User: The target is Mth938 domain-containing protein: MASPTIASLSWGQMKVQGSTLTYKDCKVWPGGSRAWDWRETGTEHSPGVQPADVKEVAEKGVQTLVIGRGMSEALKVPPSTVEYLQKQGINVRVLQTEQAVKEYNALVAQGVRVGGVFHSTC

The starting minibinder is: SELDVIRRIIRKHFPDASEEEFEEIINLLSKLIKERKSKSAEKVFKILKIMAKSPPVEDEEDRKEMMEQFMEFLKEELRKLKASQ

Folding the sequences together gives this model.
């Protein structure tokens, strides 16, 4: 299954190919997407993205996982989360969310099995 | 004026804010942009530019969460700015 394209990004809103939902924060993987609900894991901007936030996407067998850490990069990504992904052989890209979306979509266009988690506000 | 533009942006994205909440956001923004060369001001201007280009979020619950997180972000940036002085 191919990774879906991120169709749009604006303040607090993302749309993903194949979904009728508009997401504030989202997870994407080959064949799917859903809302990234920080309440499921207890995530806050600090200390940031936890392994539990990326586990679902990682388990889809992605080659690369892109993390959009906010428009002003206020969302921290601890080394432990990067290490968690790297131990599974996953290439990790941590970027400001506008750049993260551009890189994610470029990887989709290249046929890479890419996943991501994206924060579309601060 | 610059502050009038900022007020318009905030009204667009947080139409549900009480007058107290709205004025608190504007007060925090005003303090931050006053130090225009700071890293904090740079982050705030970047967000404001993105918000200016963006349609408002339609979901009320999302707007409430976003406002709370935005106020927390502004307070943290102001704390960082004051600590650097």
């Amino acid at each position: 299954m191919a990774s879906p394209t991120i169709a749009s990004l604006s303040w607090g809103q993302m749309k993903v190919q194949g979904s009728t939902l508009t997401y504030k924060d989202c997870k994407v993987w080959p064949g799917g997407s859903r809302a990234w609900d920080w309440r499921e894991t207890g995530t806050e901007h600090s200390p940031g993205v936890q392994p539990a936030d990326v586990k679902e996407v990682a388990e889809k067998g992605v080659q690369t996982l892109v993390i959009g850490r906010g428009m002003s990069e206020a969302l921290k990504v601890p080394p432990s989360t990067v290490e968690y992904l790297q131990k599974q052989g996953i290439n990790v890209r941590v970027l400001q969310t506008e750049q993260a979306v551009k890189e994610y979509n470029a990887l989709v266009a290249q046929g890479v099995r890419v996943g991501g988690v994206f924060h579309s506000t601060c | 004026s610059e502050l009038d533009v900022i007020r318009r942006i905030i009204r667009k994205h947080f139409p549900d804010a009480s007058e107290e909440e709205f004025e608190e956001i504007i007060n925090l923004l005003s303090k931050l942009i006053k130090e225009r060369k700071s890293k904090s001001a740079e982050k705030v201007f970047k967000i404001l530019k993105i918000m200016a280009k963006s349609p408002p979020v339609e979901d009320e619950e999302d707007r409430k969460e976003m406002m709370e997180q935005f106020m927390e972000f502004l307070k943290e940036e102001l704390r960082k700015l004051k600590a650097s002085q």

Advisor: All structures and outcomes here are computed predictions, untested by experiment.

User: What happens with binder mutations Lys43 to His and Val57 to Tyr?

Advisor: They are predicted to destabilize the complex greatly. His43, in helix 3, loses the backbone hydrogen bond to target Ser72, while the loop's Tyr57 adds contacts with target Thr22 and Lys24. Either mutation could be responsible.

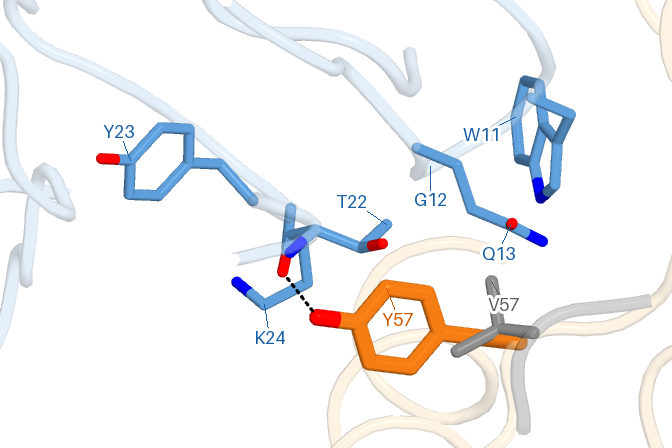
Val57 to Tyr near target Gln13, Thr22 and Lys24, with the old side chain gray, the new orange and target residues blue. These views use one predicted model apiece and draw its polar contacts as dashes; a bond that most other predictions lack is treated as absent in the text.

User: And Ile50 to Val?

Advisor: This is predicted to stabilize the complex and becomes the running best. Valine keeps helix 3 against target Trp11 and Met71, so the smaller hydrophobic group may simply fit more comfortably.

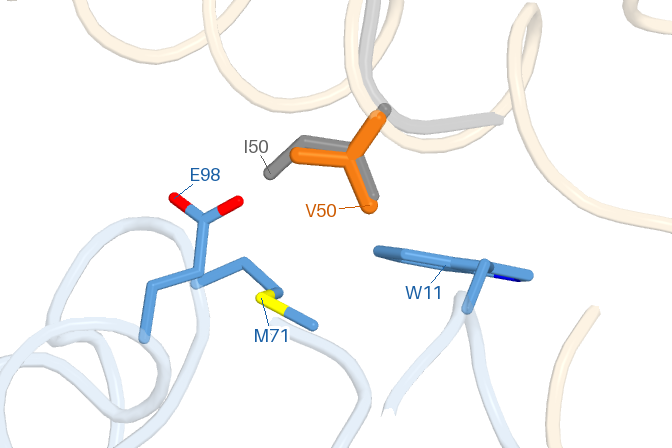
Ile50 to Val beside target Trp11 and Met71.

User: Val57 to Asn with Met66 to Phe?

Advisor: Predicted stability is about unchanged, so neither is kept. Asn57 hydrogen-bonds to the target backbone at Trp11 and Gly12, but Phe66, in helix 4, loses methionine's contact with that tryptophan. The effects may cancel.

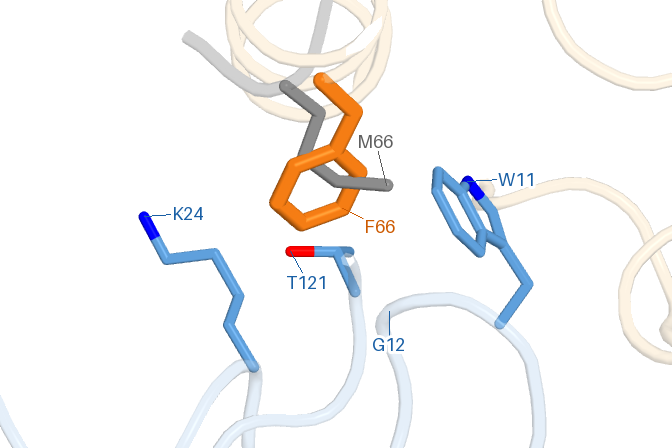
Met66 to Phe among target Trp11, Gly12, Lys24 and Thr121.

User: Ser54 to Asp?

Advisor: Strong destabilization is predicted. This loop residue keeps its contacts with target Ser10 and Trp11, but binder His13 and Val50 lose target Trp11 and Met71, respectively. A charge may be poorly tolerated here.

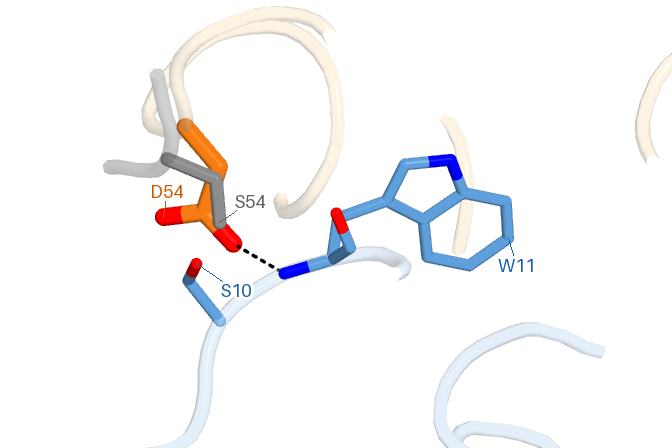
Ser54 to Asp beside target Ser10 and Trp11.

User: What about Met67 to Leu?

Advisor: The mutant is predicted to stabilize the complex and is carried forward. Neither side chain steadily touches the target, and a new contact between binder Glu65 and target Lys24 hardly explains the gain.

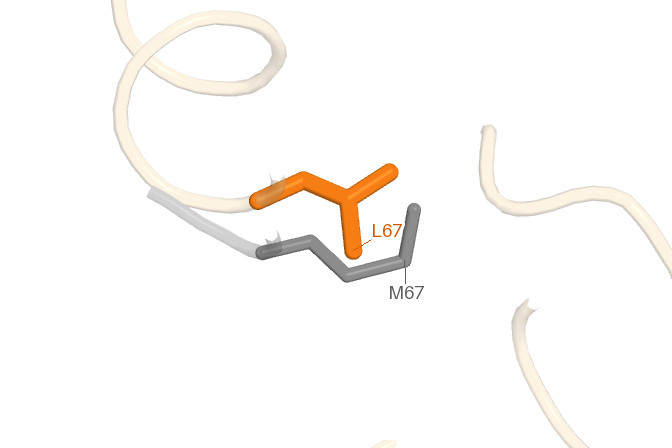
Met67 to Leu, with no target residue close enough to draw.

User: Ile47 to Met plus Val57 to His?

Advisor: Together they are predicted to destabilize the complex severely. Met47, in helix 3, loses target Ser72, and His57 trades packing against target Gln13 for Lys24. Their separate effects are unknown.

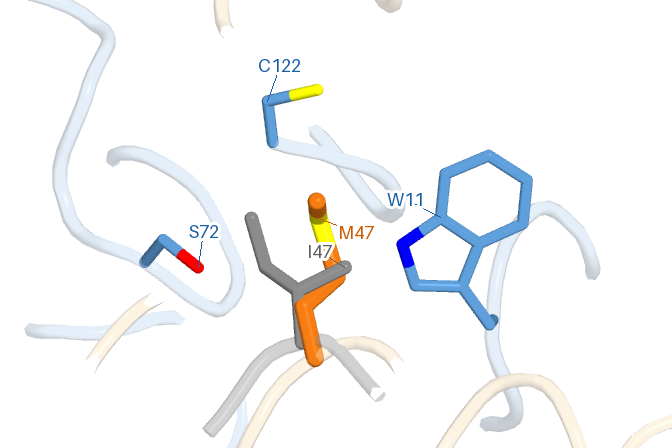
Ile47 to Met near target Trp11, Ser72 and Cys122.

User: Phe73 to Trp?

Advisor: That is predicted to destabilize the complex. The larger ring on helix 4 exchanges target Ala74 for Ser72, and binder Ile47 loses target Cys122, which suggests crowding.

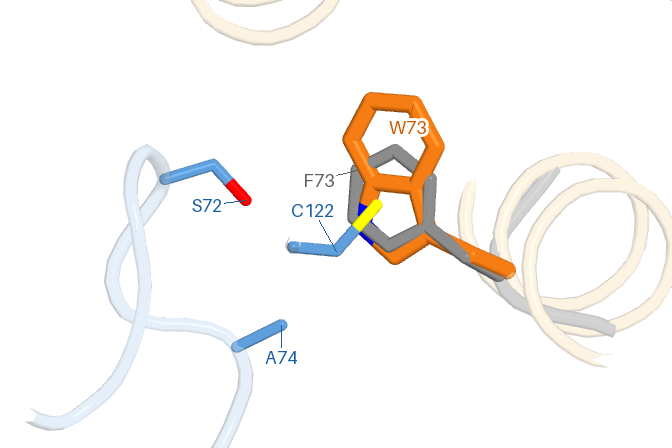
Phe73 to Trp beside target Ser72, Ala74 and Cys122.

User: Met51 to Val with Phe73 to Leu?

Advisor: A large destabilization is predicted. Val51, in helix 3, still meets target Trp11, but Leu73 loses target Ala74, retaining only Cys122. Both smaller side chains may leave gaps.

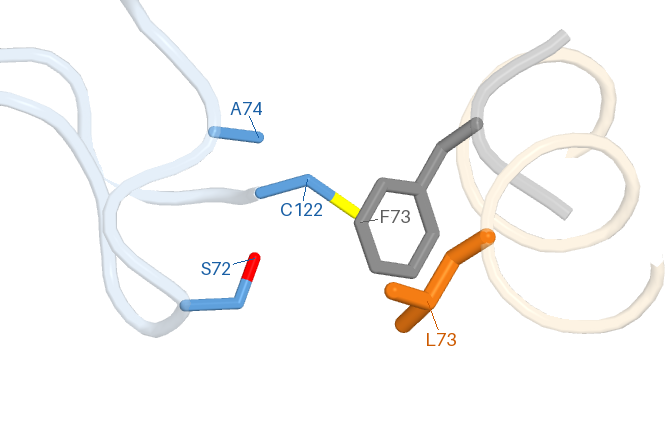
Phe73 to Leu near target Ser72, Ala74 and Cys122.

User: How about Met51 to Gly and Glu65 to Gly?

Advisor: These are predicted to destabilize the complex sharply. Gly51 scarcely reaches target Trp11, and Gly65 forfeits the salt bridge to target Lys24. Glycine's flexibility may also weaken both helices.

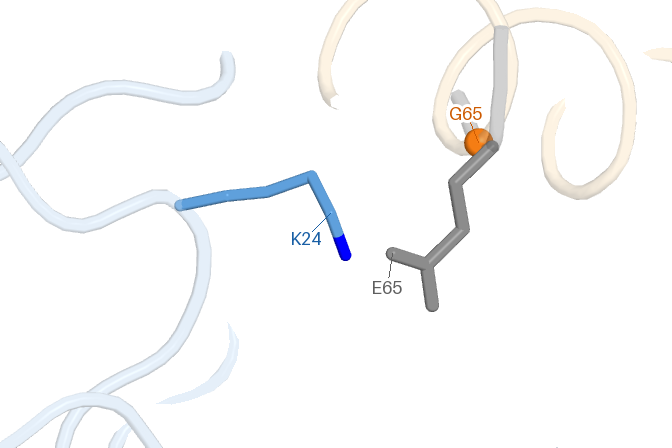
Glu65 to Gly near target Lys24.

User: Asp62 to Gln?

Advisor: The mutation is predicted to be roughly neutral and is not kept. Gln62, in helix 4, still rests against target Lys24. Binder Glu65 loses its salt bridge to that lysine, perhaps offset by one between binder Lys53 and target Glu98.

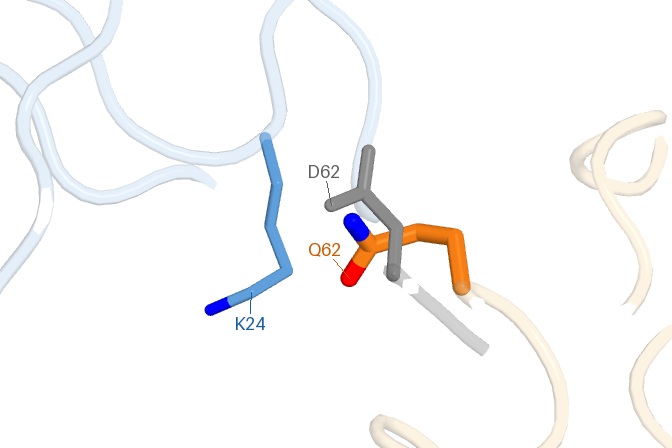
Asp62 to Gln beside target Lys24.

User: Asp62 to Lys with Phe70 to Ile?

Advisor: This pair is predicted to destabilize the complex. Binder positions 62 and 65 both lose target Lys24, possibly through repulsion between the lysines. Ile70 only grazes target Trp11, where phenylalanine packs.

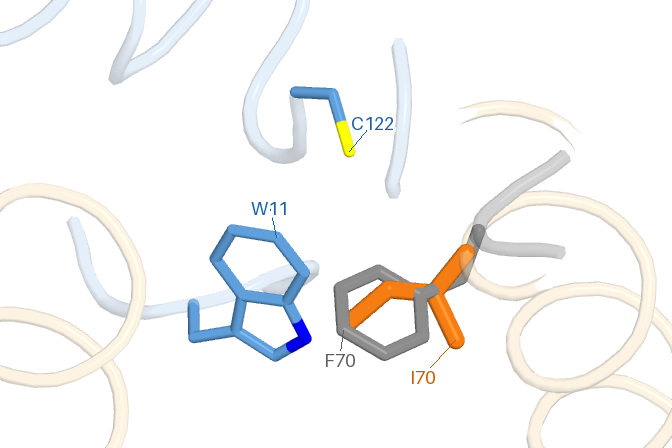
Phe70 to Ile near target Trp11 and Cys122.

User: Val50 to Lys and Val57 to Ile?

Advisor: They are predicted to destabilize the complex markedly. Lys50 gains a salt bridge to target Glu98 as binder Lys46 loses its own, and Ile57 swaps target Gln13 for Lys24. A charge beside hydrophobic residues, or extra bulk in the loop, could be costly.

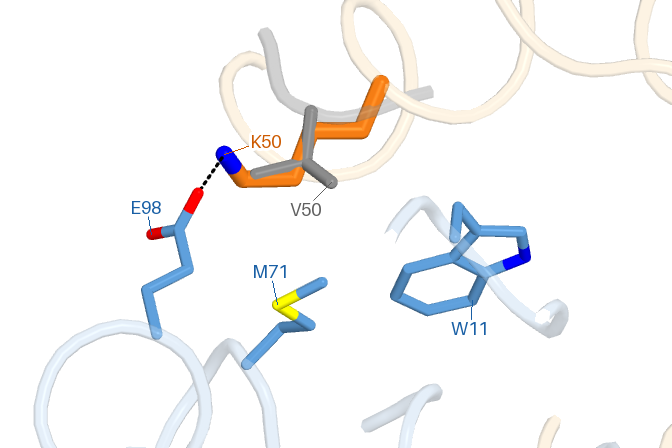
Val50 to Lys among target Trp11, Met71 and Glu98.

User: Gln69 to His?

Advisor: Predicted stability hardly moves, and the running best stays. Either side chain lies against target His45 from helix 4, with other contacts unchanged.

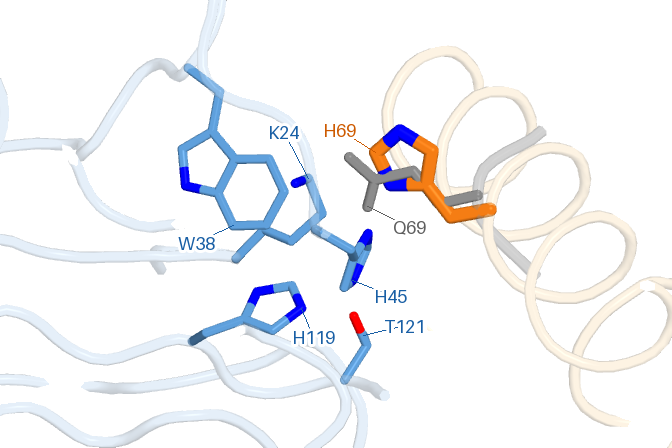
Gln69 to His near target Lys24, His45, His119 and Thr121.

User: Ile47 to Tyr?

Advisor: It is predicted to destabilize the complex greatly. No reliable binding arrangement emerges, so the new contacts are unknown. Isoleucine's space between target Trp11, Ser72 and Cys122 is probably too small for the ring.

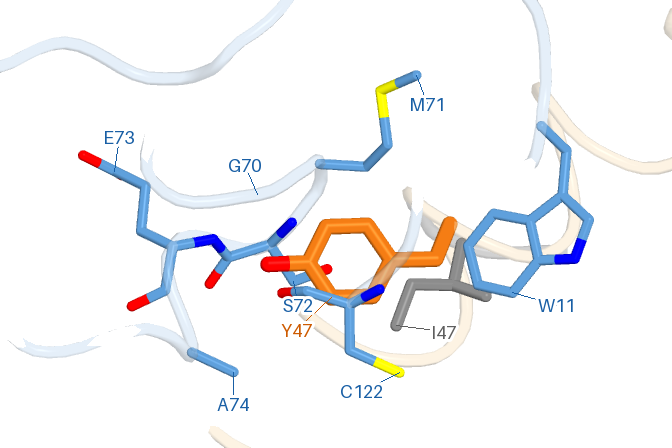
Ile47 to Tyr, overlaid on the earlier design's pose, amid target Trp11, Ser72 and Cys122.

User: And Ile47 to Leu?

Advisor: Leucine is predicted to destabilize the complex. It keeps isoleucine's partners and adds target Met71, so the contacts don't explain the result. Where the side chain branches may matter.

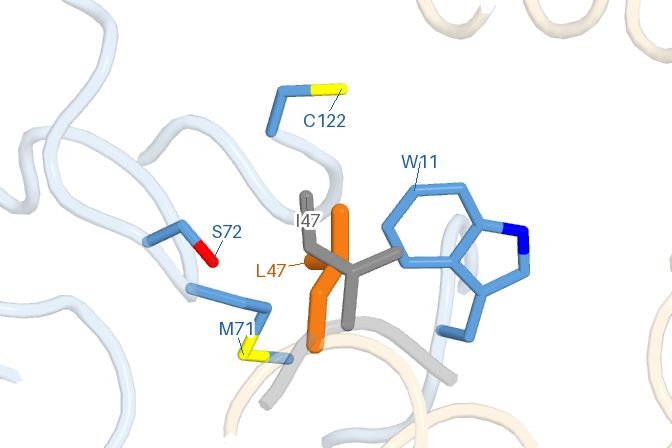
Ile47 to Leu among target Trp11, Met71, Ser72 and Cys122.

User: Ser54 to Lys with Phe73 to Tyr?

Advisor: The prediction is a heavily destabilized complex. Lys54 loses target Ser10 and the hydrogen bond to target Trp11's backbone, while Tyr73 adds target His45. The binder shifts, bringing its Glu65 near target Asp25 and Asp37, which may repel it.

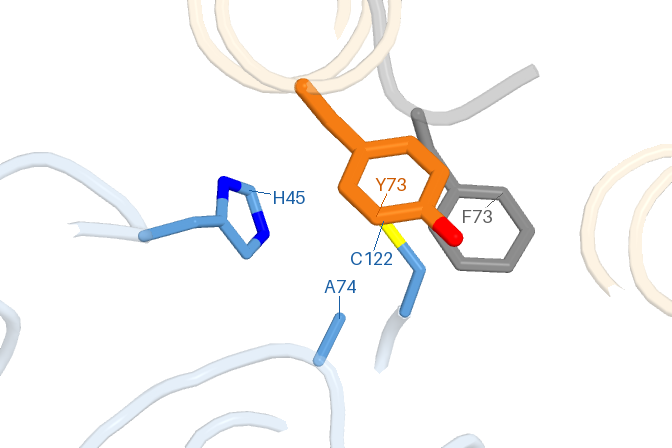
Phe73 to Tyr beside target His45, Ala74 and Cys122.

User: Asp62 to Thr with Gln69 to Glu?

Advisor: This mutant is predicted to stabilize the complex and becomes the running best. Thr62 stays against target Lys24. Whereas glutamine only touches target His45, Glu69 hydrogen-bonds to target His45, His119, Thr121 and the Cys122 backbone, and replaces binder Glu65 in the salt bridge to target Lys24. A carboxylate seems well suited to these donors, though neither mutation is tested alone.

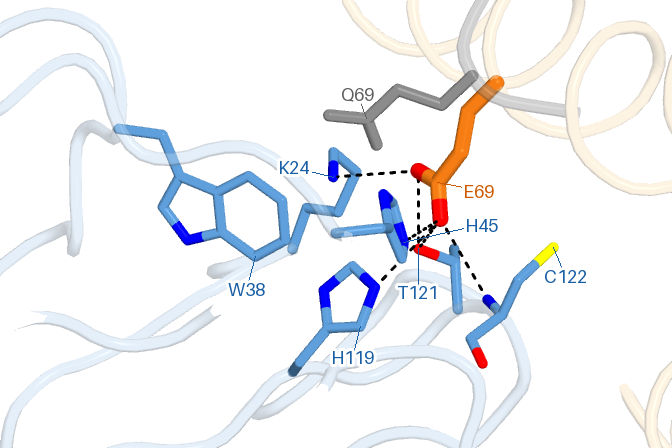
Gln69 to Glu among target Lys24, His45, His119, Thr121 and Cys122.

User: Met66 to Gln with Phe73 to Asn?

Advisor: Destabilization is predicted. Gln66 hydrogen-bonds to target Trp11 but loses target Gly12, and Asn73 loses target Ser72 and Ala74. Polar amides seem poor substitutes for this hydrophobic packing.

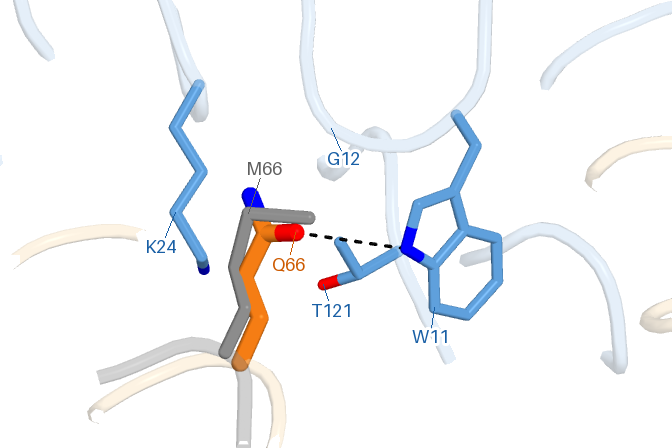
Met66 to Gln near target Trp11, Gly12, Lys24 and Thr121.

User: Which design is best overall?

Advisor: The one combining Ile50 to Val, Asp62 to Thr, Met67 to Leu and Gln69 to Glu, predicted to form a far more stable complex than the start: SELDVIRRIIRKHFPDASEEEFEEIINLLSKLIKERKSKSAEKVFKILKVMAKSPPVEDEETRKEMLEEFMEFLKEELRKLKASQ

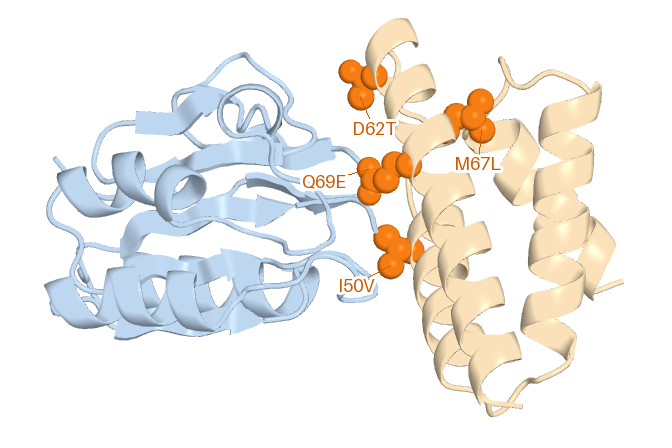
The final complex, with the target pale blue, the binder pale orange and changed side chains as orange spheres.

User: What does this target want from a binder?

Advisor: The predictions favor hydrophobic packing around target Trp11, from binder Ile47, Val50, Met51, Met66 and Phe70, with Phe73 against target Ser72, Ala74 and Cys122. They favor small, neutral Ser54 and compact Val57 in the binder loop, and Leu67 away from the interface. Binder Glu69, introduced with Thr62, appears to suit the polar site around target Lys24, His45, His119 and Thr121.

They disfavor replacing binder Ile47, even with leucine, placing a charge at 54, or enlarging Phe73 to tryptophan. Less certainly, since the evidence comes from paired mutations, they argue against lysine at 50 or 62, bulk at 57, and smaller or polar side chains at 51, 66, 70 and 73.